# Interface replacements in an antibody Fv against a DUF4783 domain-containing protein

## The starting design and its pose

The starting design is an antibody Fv that lies across the β-strands of its target, a DUF4783 domain-containing protein from Bacteroidota. All structures and effects on binding are computed, and none has been tested experimentally.

Target: MIIPILFFYSFSLFSLSDKTKDNIPEVIITAIKTGNAKELAKYFNQNVELVILNQEDVYSKAQAELIIKDFFAKNTPSDFSVLHQGGKEGARFAVGEIKTNNGNYRIFFLLKIINEQPYIHQFRVEKQ

Starting design: VH: EVQLVESGGGLVQPGGSLRLSCAASGFDIIEFYMHWVRQAPGKGLEWVASIDLLMGSTYYADSVKGRFTISADTSKNTAYLQMNSLRAEDTAVYYCARGDVPIVSPIDYWGQGTLVTVSS VL: DIQMTQSPSSLSASVGDRVTITCRASQSVSYRLAWYQQKPGKAPKLLIYSADERPSGVPSRFSGSRSGTDFTLTISSLQPEDFATYYCQQSRLGLFTFGQGTKVEIK

The prefixes H: and L: mark the binder's heavy and light chains, and unprefixed residues belong to the target. Numbering is sequential along each chain.

H:Leu54 and H:Met55 cover a patch that includes Phe93, Val95 and Phe108, beside a hydrogen bond from H:Glu31 to His84. CDR-H3 reaches Phe108, Leu110 and Gln122, while polar heavy-chain residues meet Arg124 and Glu126. L:Arg32, L:Arg92 and L:Leu93 gather around Glu56.

## CDR-L1 and CDR-H3

In this binder, L:S30W is predicted to leave binding essentially unaltered. The CDR-L1 serine only grazes Asp57 and Val58, whereas tryptophan rests against Val58 without evident benefit. The starting design remains the working design, against which the next variant is compared.

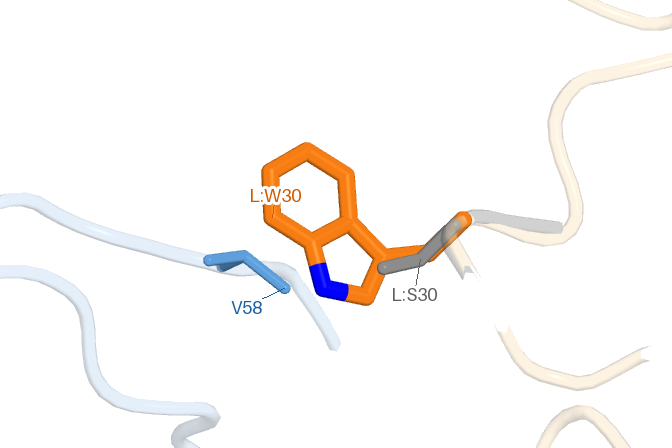
L:S30W near Val58, with the old binder superposed on the new pose (old side chain gray, new orange, target blue). In every panel, a dashed line is a polar contact in that particular model; some don't hold up in repeat predictions, and the text doesn't count them.

After H:V101H + H:I103S + H:V104S in CDR-H3, predicted binding improves. Histidine keeps valine's contact with Phe108, which H:Leu54 now also reaches. H:Ser103 brushes Gln122, and H:Ser104 loses a marginal contact with Arg124. Both serines replace hydrophobic side chains that the target hardly touched, which may help, although no replacement is isolated. All three enter the working design.

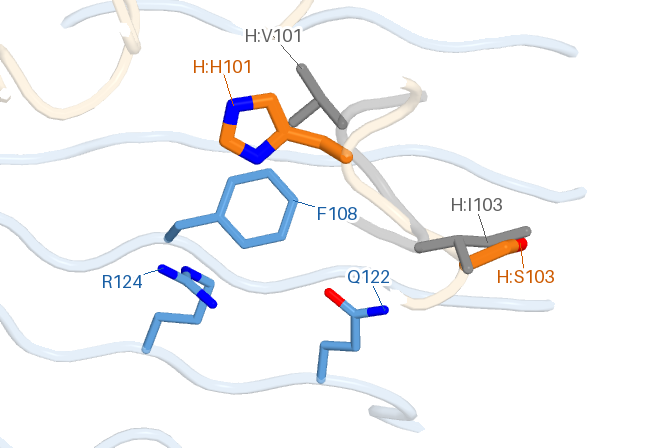
H:V101H + H:I103S with Phe108, Gln122 and Arg124.

## CDR-L3 and the neighboring heavy-chain loops

Modeling suggests that, upon L:L93P, the binder loses affinity. The CDR-L3 leucine lies against Asn54 and Glu56 and hydrogen-bonds to Glu56 through its backbone. Proline only skims Glu56 and Arg124, and its lack of an amide hydrogen plausibly explains the missing bond. H:Met55 also leaves Ile107. Leucine is retained.

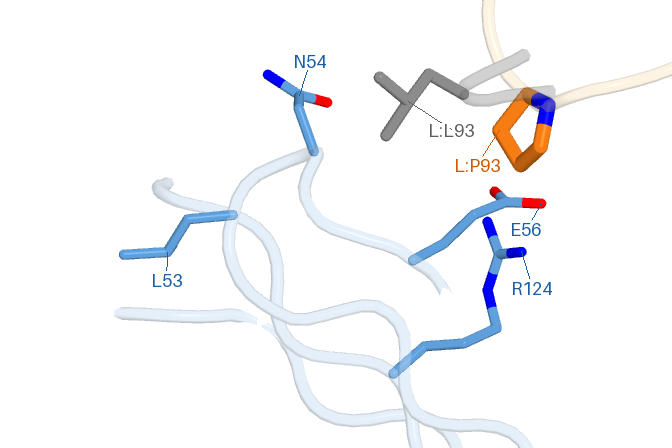
L:L93P with Leu53, Asn54, Glu56 and Arg124.

The H:M55N + H:P102L + L:R92N variant is expected to be far less able to bind. In the working design, H:Met55 touches Arg106, Ile107, Phe108 and Glu126, H:Pro102 engages Leu110 and Gln122, and L:Arg92 hydrogen-bonds to the Glu56 backbone. The variant cannot be placed reliably on the target, so its contacts offer no explanation. It is set aside.

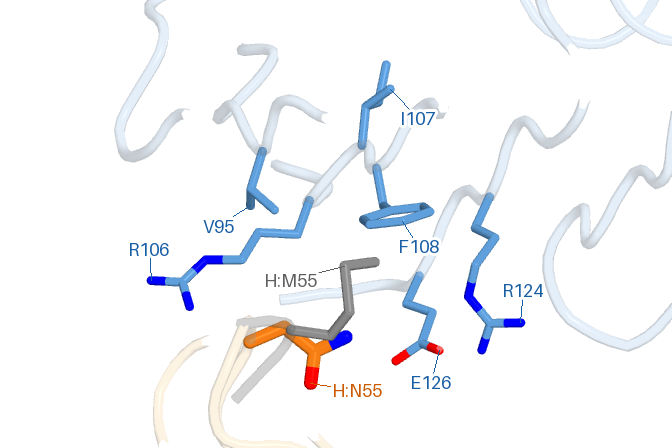
H:M55N superposed on the earlier design's pose, near Val95, Arg106, Phe108 and Glu126.

The computed outcome of L:R92G is a loss of target engagement. Without a side chain, glycine gives up arginine's hydrogen bond to the Glu56 backbone and scarcely meets that residue. The working design keeps arginine.

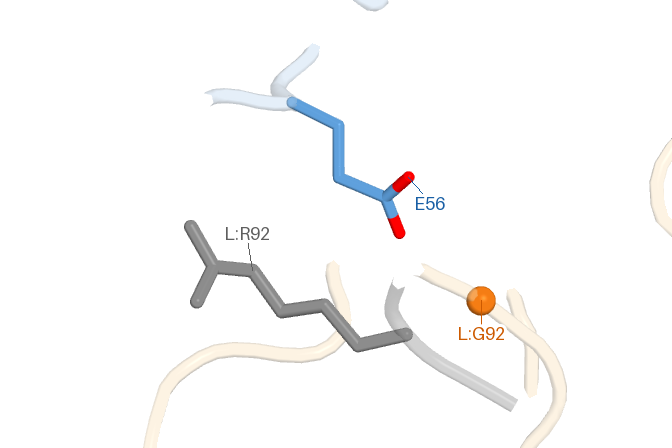
L:R92G beside Glu56.

When L:R92N is modeled alone, the complex is strongly destabilized. Asparagine also loses the bond to Glu56, suggesting that this acidic site favors arginine's reach and charge, though the contacts do not explain why the loss exceeds glycine's. This replacement could account for much of the loss in the earlier triple variant, and it is not kept.

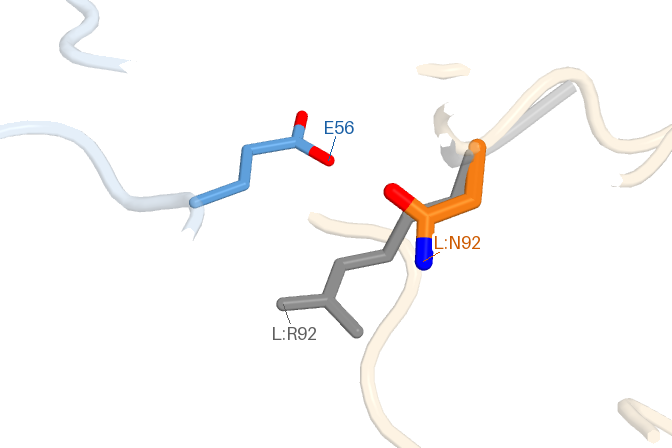
L:R92N beside Glu56, with the old binder superposed on the new pose.

## The heavy chain around Phe93 and Leu110

In this binder, H:P102K makes little difference to predicted binding. Lysine loses proline's backbone hydrogen bond to Gln122 but keeps Leu110 and adds Phe93, presumably through its long aliphatic stem. These changes may cancel out, and the working design is unchanged.

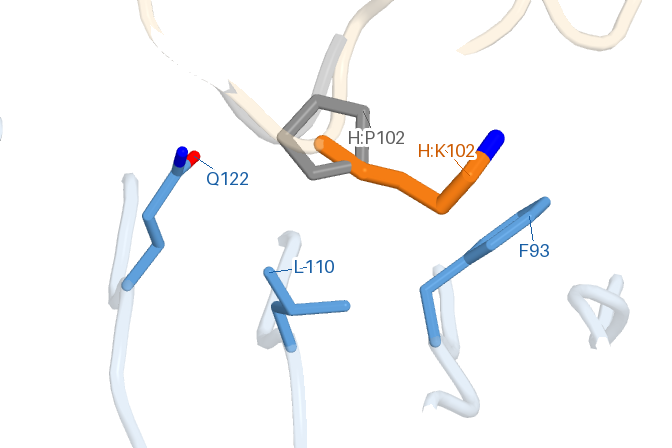
H:P102K with Phe93, Leu110 and Gln122.

After H:E31L in CDR-H1, modeled binding deteriorates sharply. Leucine preserves the contact with Phe93 but cannot form glutamate's hydrogen bond to His84. Hydrophobic contact alone therefore seems insufficient here, and glutamate stays.

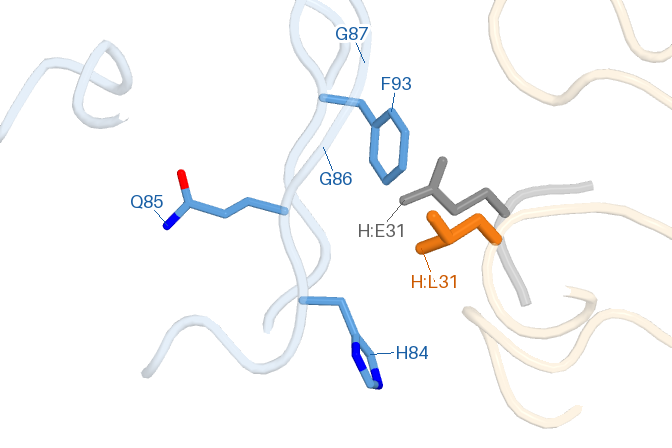
H:E31L with His84, Gln85, Gly86, Gly87 and Phe93.

Upon H:I30R + H:G56L + H:P102A, modeling suggests that the binder retains roughly the same affinity. H:Arg30 loses isoleucine's faint contact with His84, while H:Leu56 settles against Arg106, which glycine only grazed. H:Ala102 lacks the bond to Gln122 and hardly reaches Leu110, and L:Tyr31 no longer rests on Val58. Gains and losses may balance, and the combination is not adopted.

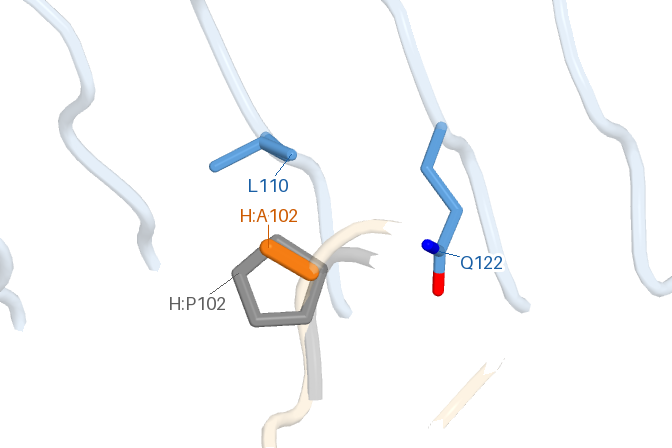
H:P102A, within the triple variant, with Leu110 and Gln122.

On its own, H:P102A is predicted to leave the binder better able to bind. Alanine stays against Leu110 but loses the backbone bond to Gln122, so the contacts do not explain the gain. A small residue free of proline's ring may suit the loop, and the other replacements in the preceding variant apparently masked the benefit. Alanine joins the working design.

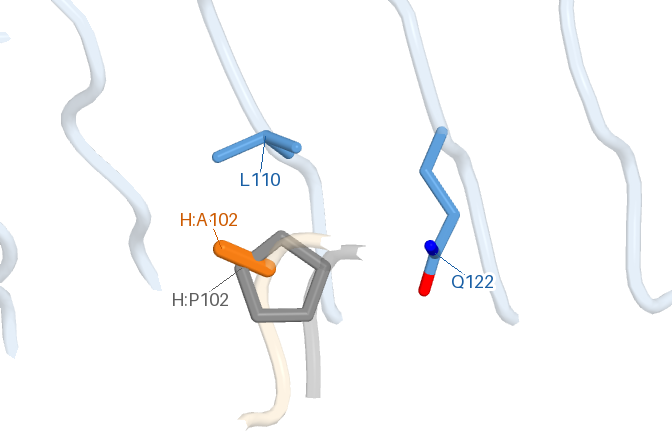
H:P102A alone, with Leu110 and Gln122.

## The charged regions around Glu56 and Arg124

On this updated background, the computed outcome of L:S30W is no appreciable change in engagement. Tryptophan spreads over Glu56, Asp57 and Val58, where serine made only glancing contact. H:Asp100 gains a salt bridge to Lys88 and L:Arg32 presses against Glu49, but hydrogen bonds from H:Tyr33 to Arg124 and H:Tyr59 to Glu126 disappear. The exchange appears even, and serine remains.

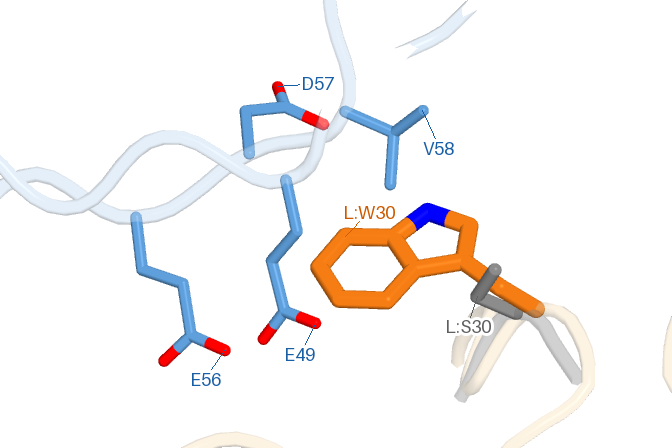
L:S30W with Glu49, Glu56, Asp57 and Val58, with the old binder superposed on the new pose.

When H:Y33E is modeled, the complex is stabilized. The CDR-H1 tyrosine's hydrogen bond to Arg124 is lost and glutamate makes no persistent contact, so the benefit is probably indirect. The H:His101 backbone now hydrogen-bonds to Gln122 and H:Ser104 to Glu49, while H:Asp52 no longer sits near the like-charged Glu126. H:Met55 trades Arg124 for Val95, and H:Leu54 leaves Phe108. The replacement is carried forward.

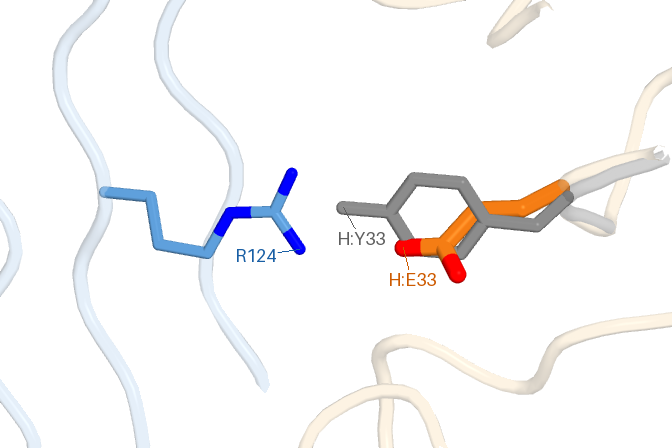
H:Y33E with Arg124.

In this binder, H:D28P + H:S57K + L:Y31D reduces predicted binding. H:Lys57 turns serine's hydrogen bond with Glu126 into a salt bridge, while H:Pro28 and L:Asp31 make no lasting contact. The pose shifts, adding contacts with Gly87, Lys88 and Phe93 from CDR-H3. However, H:His101 loses its bond to Gln122, H:Ala102 leaves Leu110 and H:Glu31 leaves Phe93. No single replacement can be blamed, and none is kept.

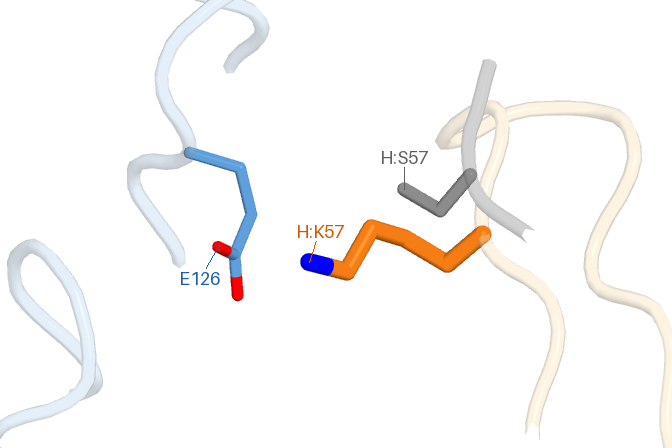
H:S57K beside Glu126.

After L:L93P on the current working design, computed binding deteriorates greatly. Proline touches Val51 but gives up leucine's contacts with Asn54 and Glu56, including the backbone bond. CDR-H3 also loses interactions with Glu49, Leu110 and Gln122. A new salt bridge from L:Arg92 to Glu56 and contact between H:His101 and Phe93 apparently cannot compensate, and leucine stays.

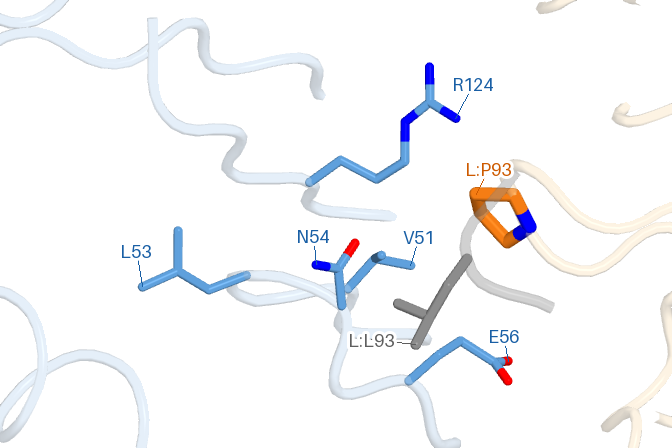
L:L93P with Val51, Leu53, Asn54, Glu56 and Arg124.

## The whole interface

The best design carries H:Y33E + H:V101H + H:P102A + H:I103S + H:V104S. It is predicted to bind far better than the starting design, with a confidently modeled interface.

Final design: VH: EVQLVESGGGLVQPGGSLRLSCAASGFDIIEFEMHWVRQAPGKGLEWVASIDLLMGSTYYADSVKGRFTISADTSKNTAYLQMNSLRAEDTAVYYCARGDHASSSPIDYWGQGTLVTVSS VL: DIQMTQSPSSLSASVGDRVTITCRASQSVSYRLAWYQQKPGKAPKLLIYSADERPSGVPSRFSGSRSGTDFTLTISSLQPEDFATYYCQQSRLGLFTFGQGTKVEIK

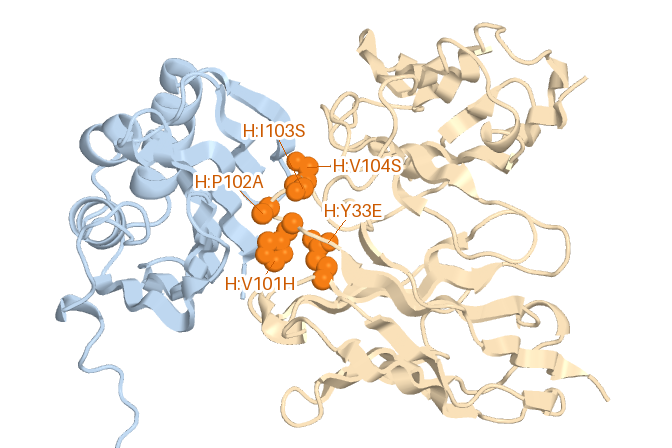
The final complex, with the target pale blue, the binder pale orange and side chains that differ from the start as orange spheres.

The predictions favor a hydrophobic center flanked by polar anchors. H:Leu54 and H:Met55 cover Phe93, Val95 and Phe108, H:Ser57 bonds to Glu126, and L:Arg32 pairs with Glu49 and Glu56, although none of these binder residues is varied alone. The clearest preferences are for a hydrogen-bonding glutamate at H:31 facing His84, a long, cationic arginine at L:92 beside Glu56, and leucine at L:93 with its backbone free to bond.

In CDR-H3, the models favor a small alanine against Leu110 and, as a group, H:His101, H:Ser103 and H:Ser104. They also prefer glutamate to tyrosine at H:33, despite the lost direct contact. They disfavor leucine at H:31, glycine or asparagine at L:92 and proline at L:93, while tryptophan at L:30 adds contact without improving predicted binding.